Engineer: What surface of the target does the binder cover?

Analyst: A patch of strands and neighbouring loops on a bacterial dTDP-4-dehydrorhamnose 3,5-epimerase. Every structure and binding outcome here is a computed prediction, with no measurement behind it.

Engineer: The target sequence is MQVTALEIPGLVLFSQAQHHDHRGYFAETFRRNEFVTACGDVALVQDNVSWSQQGVLRGLHFQHRQPQGKLVQVLNGQVFDVAVDLRPDSACFGQHIGMRLTPGQSLWLPPGFAHGFYTLSDEAVVAYKCSAYFAPDDQYSIRFDDPTLAIDWPWLPDPFDPNQQLLIISDNDAKAPRLSELGLFS

The starting design, a 68-residue helical minibinder, is MTLREILEKIKYPQSRERFKRMLRYIRSQGGEMTEVNERFLRRFLERNGVELEDFSERMIRRLIRELN

Structure prediction before any mutation:
């Protein structure tokens, strides 16, 4: 297992070996001692999974009063994964990291980050372990195209409208406010 | 299978509108599909519970005529 600290403090990339043969592959997806060494003794209390077709964008999501750390991994497919630093005292507040994430990689977002992804492959299965339970009254979204964040999403062309980007997004995420409009960060 | 029957199988209104938009685009191309948009459309229908045993350009052209 290879462990890489990213440019924004607290973001950690894990790279695990995949053991391939004629049937497919086998990989460890989580090893607690390696995680604790790199990220601290954080309890991971809830696991979630999503399945998304090509061009689906989910995010940018976070909990404010009950912030979640997330260990994000792609079980199948490829996504462009985004982490936005929203920690109130961070020198990197409002900065983001975007990267392609594929099977054999896990990205740790400590509590206080917003998370989202854009599906590049025909489909993707994204799983994540959370350090805090889902809190429906504390769920927030930031607009994916917030001009202050200026995330450079690797848009795929819509195969049925060449003048448009392929974007499949929930109503909630499409109507999400900009970061400056949330009023959560004085 | 008619256009109406296909649309009735698609659960979400947003997905029905997307299907119609795909058909309108193919119509604008003279009823011709690339391998990319054929694959996308086939997977789209499958995900929405529509199994087409004889998915073909001929079938799509027929659905386009029904779209008006």
């Amino acid at each position: 297992m290879q462990v890489t600290a990213l440019e924004i403090p607290g973001l950690v990339l894990f790279s695990q070996a995949q053991h391939h043969d004629h049937r497919g592959y086998f990989a460890e997806t989580f090893r607690r001692n390696e995680f604790v060494t790199a990220c601290g003794d954080v309890a991971l209390v809830q696991d979630n999974v999503s399945w998304s077709q090509q061009g689906v964008l989910r995010g940018l999501h976070f909990q404010h009063r009950q912030p979640q750390g997330k260990l994000v991994q792609v079980l199948n497919g490829q996504v462009f994964d985004v982490a936005v630093d929203l920690r109130p005292d961070s020198a990197c507040f409002g900065q983001h990291i975007g990267m392609r994430l594929t099977p054999g990689q896990s990205l740790w977002l400590p509590p206080g980050f917003a998370h989202g992804f854009y599906t590049l492959s025909d489909e993707a299965v994204v799983a994540y372990k959370c350090s805090a339970y889902f809190a429906p009254d504390d769920q927030y979204s930031i607009r994916f195209d917030d001009p202050t964040l200026a995330i450079d999403w690797p848009w795929l062309p819509d195969p049925f409208d060449p003048n448009q980007q392929l974007l499949i997004i929930s109503d909630n995420d499409a109507k999400a406010p900009r970061l400056s409009e949330l009023g959560l960060f004085s | 299978m008619t256009l109406r029957e296909i649309l009735e199988k698609i659960k979400y209104p947003q997905s029905r509108e997307r299907f119609k938009r795909m058909l309108r685009y193919i119509r604008s191309q003279g009823g011709e599909m690339t391998e990319v948009n054929e694959r996308f459309l086939r997977r789209f229908l499958e995900r929405n519970g529509v199994e087409l045993e004889d998915f073909s350009e001929r079938m799509i052209r027929r659905l386009i005529r029904e779209l008006n």

Does R18H with N37D compromise recognition of the target?

Analyst: Yes, predicted recognition suffers. The binder loses a positive charge on helix 2 and gains a negative one on helix 3. Neither the start nor this mutant settles into a reliable pose, so contacts cannot explain it. The start remains the best design so far.

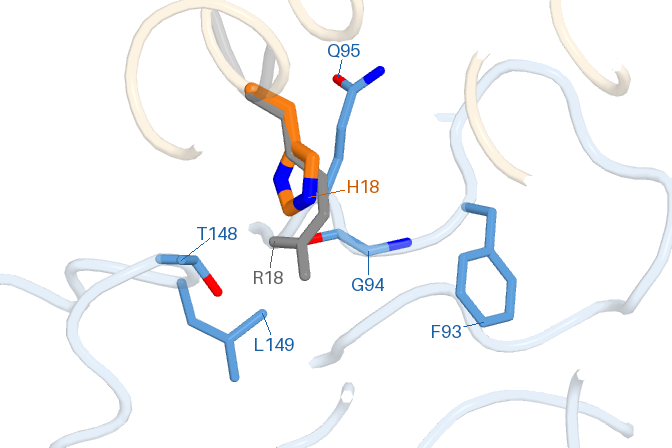
R18H near target F93, Q95 and T148, with the old binder overlaid on the new pose, the old side chain gray, the new one orange and target residues blue. Throughout, dashed lines are the polar contacts of just the one model drawn; the text goes by what most predictions agree on, which may be fewer bonds.

Engineer: N37D with R61E: keep or toss, binding-wise?

Analyst: Toss; predicted binding worsens. Helices 3 and 4 both become more negative, and the placement stays uncertain. N37D appears in both losing mutants, but never alone, so it cannot take the blame.

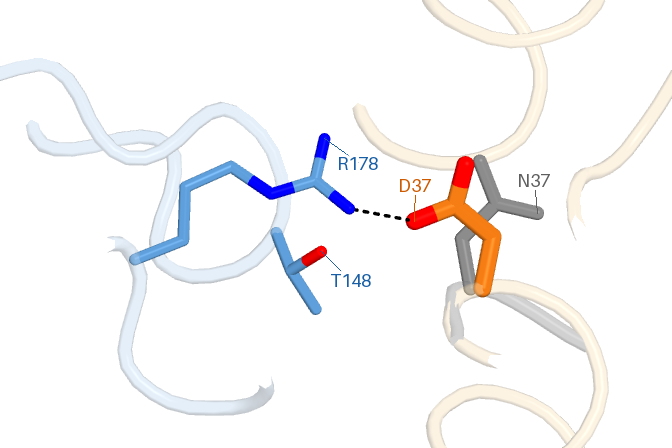
N37D near target T148 and R178, with the old binder overlaid on the new pose.

Engineer: If F40T and L41I were made, would you call the result a stronger or weaker binder?

Analyst: Neither; it is predicted to be comparable. Helix 3 exchanges an aromatic ring for a small polar group, and leucine for its isomer. With no dependable pose, that says little about either position, and the start stays.

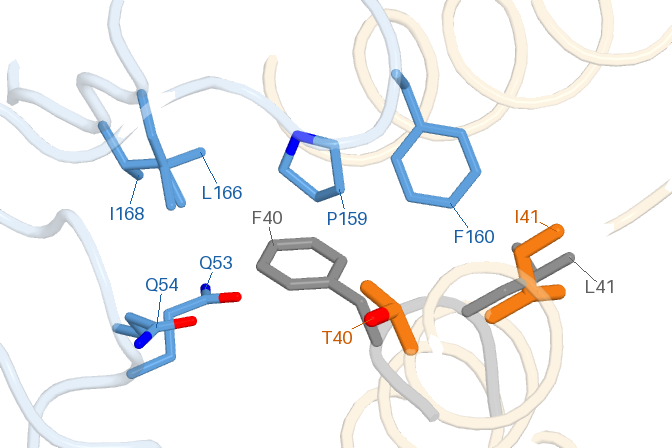
F40T and L41I with target Q53, Q54, P159 and F160.

Engineer: Would the Y25L, N37V, R47F mutant be preferred over the best design so far?

Analyst: No, the start is expected to bind better. All three substitutions make helices 2 and 3 more hydrophobic, yet no defined interface emerges, and their effects cannot be separated.

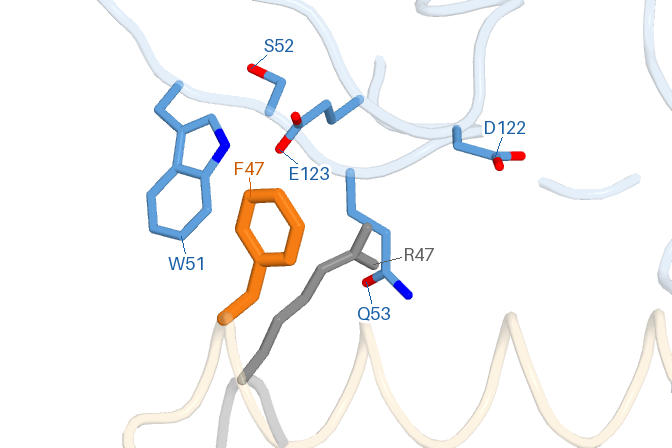
R47F with target W51, S52 and Q53.

Engineer: Does R39Y with R47T compromise recognition?

Analyst: Yes, in the prediction it does. Two arginines on helix 3 give way to neutral side chains bearing hydroxyls. The binder still has no clear position on the target, so the cause is unknown.

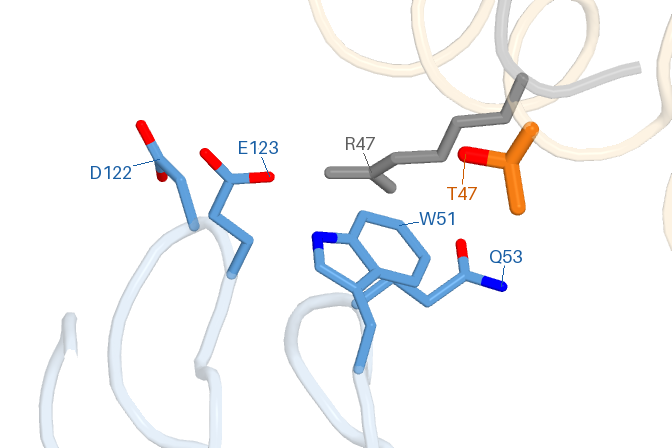
R47T with target W51, Q53, D122 and E123.

Engineer: R18Y with R39K: keep or toss?

Analyst: Toss; modelled binding is poorer. Helix 2 trades a charge for a ring, while helix 3 keeps its charge on a different side chain. There are no trustworthy contacts to compare.

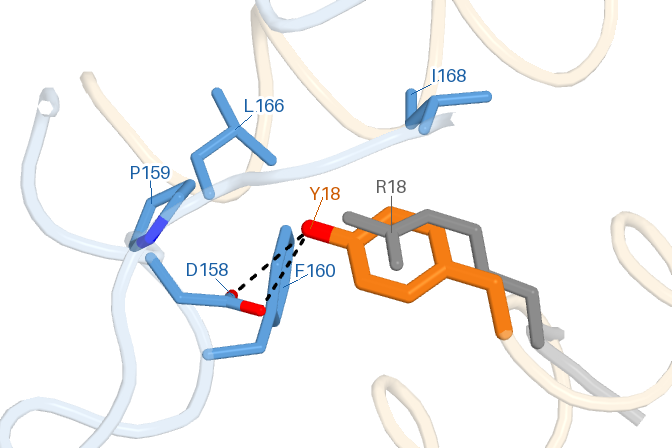
R18Y with target D158, P159 and F160.

Engineer: Would I26V give a stronger or weaker binder?

Analyst: Neither; predicted binding is about the same. Valine trims one carbon from a hydrophobic side chain on helix 2. The pose remains unresolved, and the isoleucine stays.

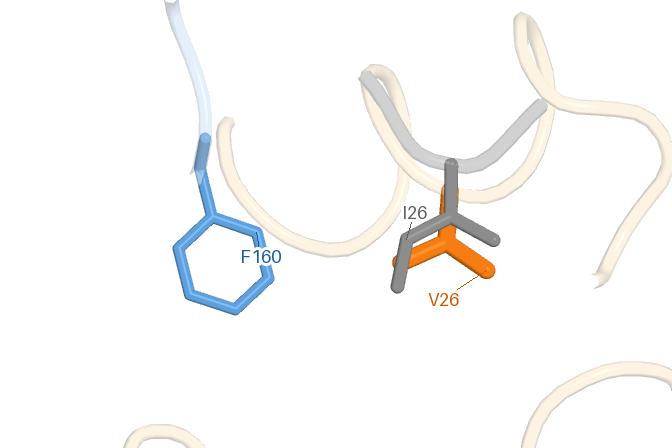
I26V with target F160.

Engineer: Would the Q14Y, R18N, Y25T mutant be preferred for engaging the target?

Analyst: No, the start is predicted to bind better. Helix 2 gains a ring at one position and loses a charge and a ring at others, without finding a definite pose. Every mutant replacing binder R18 has fared worse, though always alongside other substitutions.

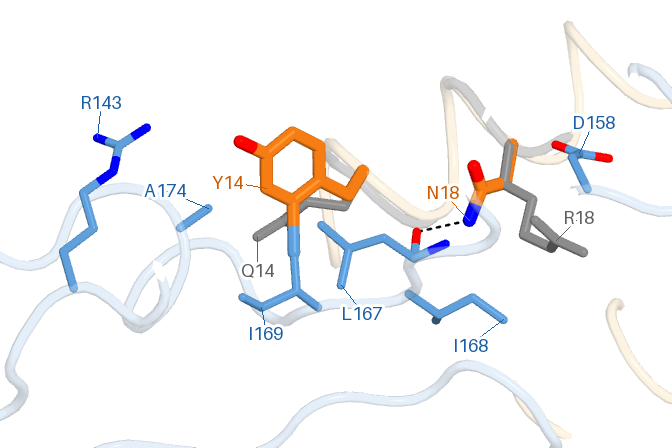
Q14Y and R18N near target D158, L167 and I168, with the old binder overlaid on the new pose.

Engineer: Does R47F alone compromise recognition?

Analyst: No, predicted recognition improves greatly, and this becomes the best design so far. Where the arginine had no reliable placement, the phenylalanine on helix 3 lies against the target strand carrying W51, S52 and Q53. A flat, uncharged ring plausibly suits the tryptophan and gives the helix an anchor. The same substitution lost when combined with Y25L and N37V, which suggests that one or both of those cancelled its benefit.

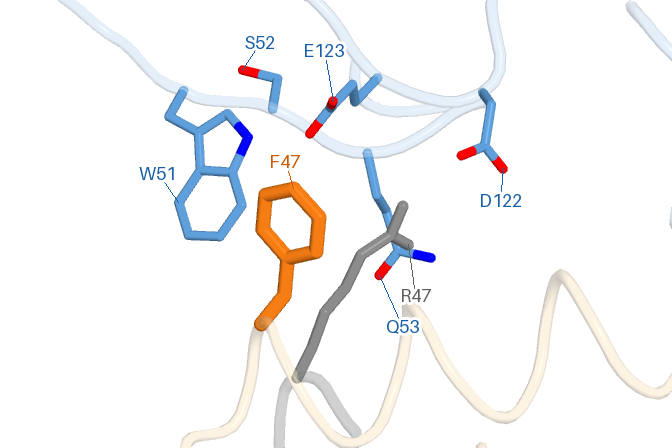
R47F with target W51, S52 and Q53.

Engineer: M33L with F44I: keep or toss?

Analyst: Toss; predicted binding is far worse, and the pose becomes uncertain again. Binder M33 sits in a loop with no lasting target contact, and F44 on helix 3 only grazes target Q53. Such sparse contacts do not explain the loss. Either residue might support the binder's own fold.

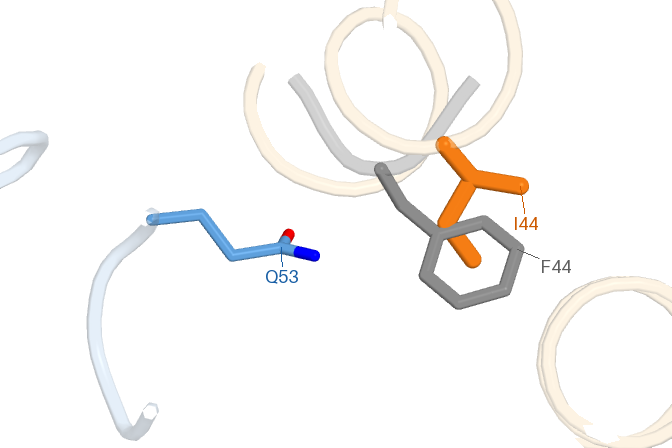
F44I with target Q53.

Engineer: If V36H and R43N were added to the R47F design, would it be stronger or weaker?

Analyst: Stronger, by prediction, and both carry forward. Both sit on helix 3. Valine only brushed target P159, whereas histidine rests against it and hydrogen-bonds to target Q54. Arginine formed salt bridges with target D122 and E123; the shorter asparagine instead hydrogen-bonds to the backbone of D122.

Meanwhile, binder R39 picks up a salt bridge with target D122, and binder F40 gains contact with target Q54. The helix may be seating more closely, but neither substitution can be credited alone.

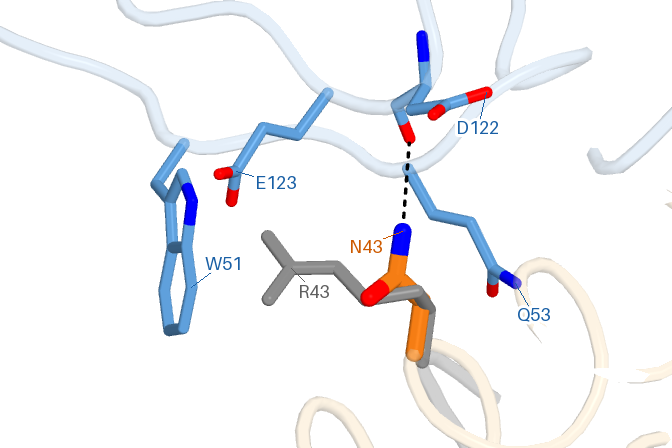
R43N with target Q53, D122 and E123.

Engineer: Would the Y25M mutant be preferred over that design?

Analyst: No, the best design so far is predicted to bind far better. The tyrosine on helix 2 lies against F160 and P162 in a target loop. Methionine still reaches F160, but touches D161 in place of P162. Aromatic rings pair well with both phenylalanine and proline, and a flexible chain probably cannot supply the same broad surface.

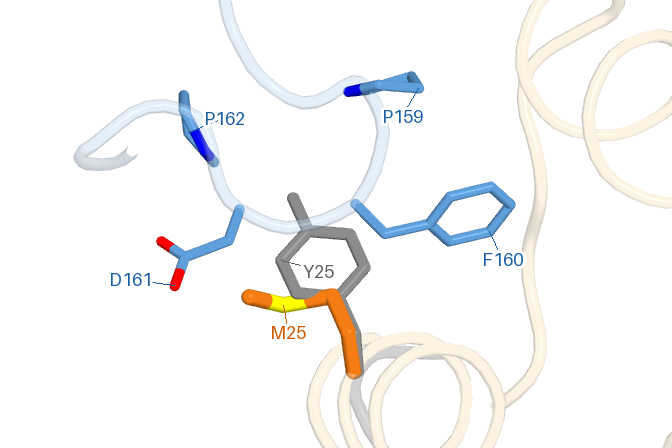
Y25M with target F160, D161 and P162.

Engineer: Does M22I compromise recognition?

Analyst: Yes, computed recognition declines, so methionine stays. Both side chains touch target F160 from helix 2, so the contacts alone give no reason. Isoleucine branches close to the backbone and may adapt to the ring less easily.

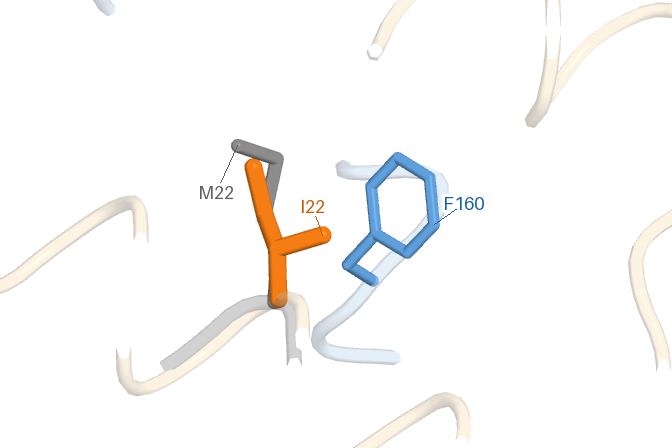
M22I with target F160.

Engineer: F40Y: keep or toss?

Analyst: Toss; predicted binding drops sharply. Binder F40, on helix 3, nestles among target Q53, Q54, P159, F160 and L166, and its backbone hydrogen-bonds to Q53. Tyrosine keeps the other neighbours but loses Q53, including that bond.

Binder R39 gains some packing against target D122, but binder E46 leaves target W51, and binder R18 loses a hydrogen bond to the backbone of target L167. The added hydroxyl may fit poorly in this largely hydrophobic site and displace the binder.

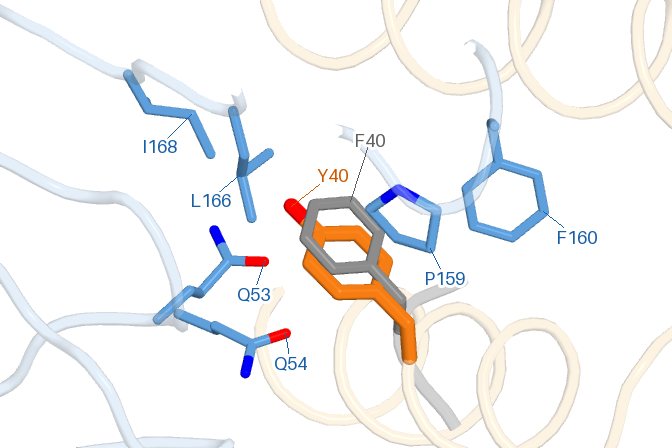
F40Y with target Q53, Q54, P159, F160 and L166.

Engineer: With R21M, N37Q and F47H, would you call the binder stronger or weaker?

Analyst: Stronger in the predictions, making this the best design so far. On helix 2, position 21 gives up a salt bridge with target D158 for methionine contact with target F160. On helix 3, glutamine keeps asparagine's contact with F160, and its extra length reaches target P159 and hydrogen-bonds to that residue's backbone. Histidine covers target W51, S52 and Q53 as phenylalanine did, adding a hydrogen bond to W51.

Binder R18 loses its bond to the backbone of target L167. Fuller packing around the loop and the new hydrogen bonds plausibly outweigh the losses, though the gain belongs to the three substitutions together.

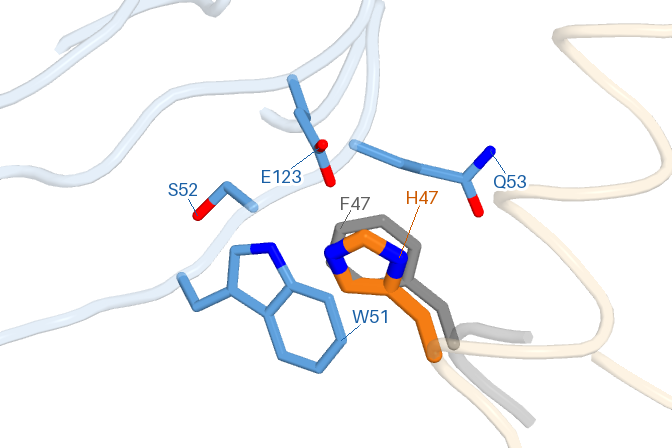
F47H with target W51, S52 and Q53.

Engineer: Would the Y25N, R39V, F40M mutant be preferred?

Analyst: No, the best design so far is expected to bind much better. Asparagine at 25 touches target F160 and hydrogen-bonds to its backbone, but loses target P162. Valine at 39 touches target D122 without arginine's salt bridge. Methionine at 40 keeps phenylalanine's neighbours but lacks its rigid ring.

Farther along helix 3, binder F44 loses target Q53, and binder H47 loses target S52 and its bond to W51. No single cause can be isolated, although losing P162 echoes Y25M.

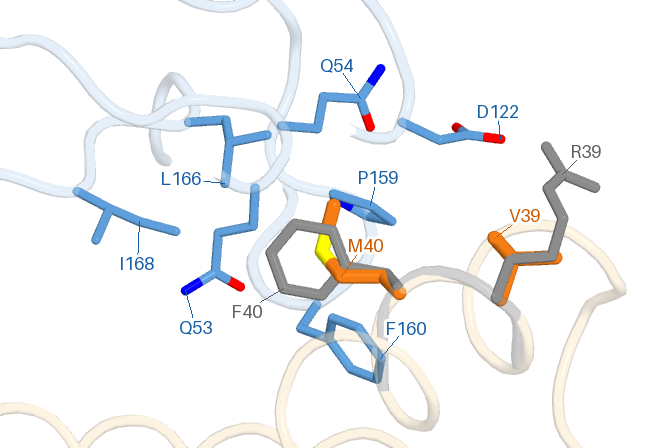
F40M and R39V with target Q54, D122, P159, F160 and L166.

Engineer: Does M22F compromise recognition?

Analyst: Yes, severely, according to the prediction. Phenylalanine still touches target F160, but binder M21 loses contact with that ring, and binder R18 loses the salt bridge it now makes with target D158. The bulkier residue may push helix 2 out of place. Together with M22I, this suggests that position 22 needs methionine's slim, flexible shape as well as hydrophobicity.

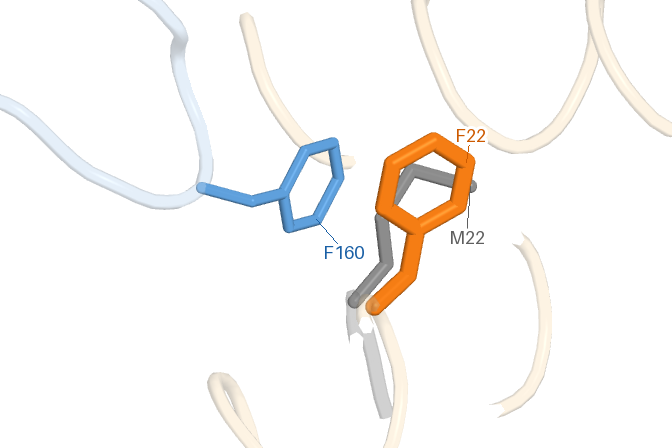
M22F with target F160.

Engineer: Which design is best overall?

Analyst: The one carrying R21M, V36H, N37Q, R43N and R47H, the last reached by way of phenylalanine. It is predicted to bind far better than the start, with a well-defined interface.

Its sequence is MTLREILEKIKYPQSRERFKMMLRYIRSQGGEMTEHQERFLRNFLEHNGVELEDFSERMIRRLIRELN

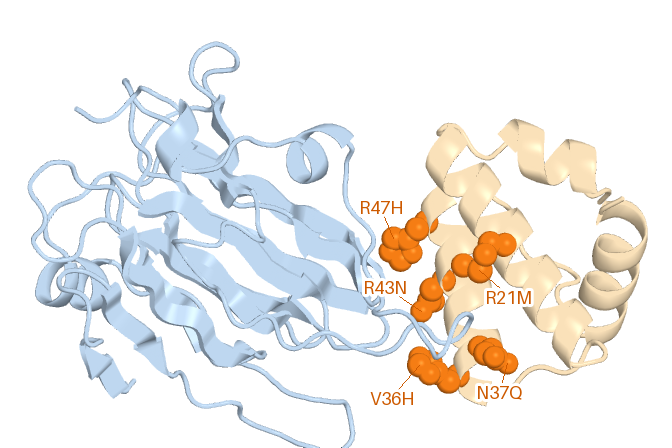
The final complex, with the target pale blue, the binder pale orange and side chains that differ from the start as orange spheres.

Engineer: What does this target want from a binder?

Analyst: The predictions favor a hydrophobic cradle around target F160, built from binder M21, M22, Y25, I26 and F40. Position 22 does best as methionine, 25 as a tyrosine that also reaches target P162, and 40 as a phenylalanine set among target Q54, P159, F160 and L166.

They also favor a ring at binder position 47 against the target's W51 strand, with histidine offering a hydrogen bond too, and F44 and E46 alongside. Polar side chains complete the fit, though they were introduced only in combinations: binder H36 bonds to target Q54, Q37 to the backbone of P159, and N43 to the backbone of D122. Binder R18 and R39 pair with target D158 and D122, respectively.

The predictions argue against branched or aromatic residues at binder position 22, losing the ring at 25, adding a hydroxyl to the ring at 40, and replacing M33 and F44 together, even though those two hardly touch the target.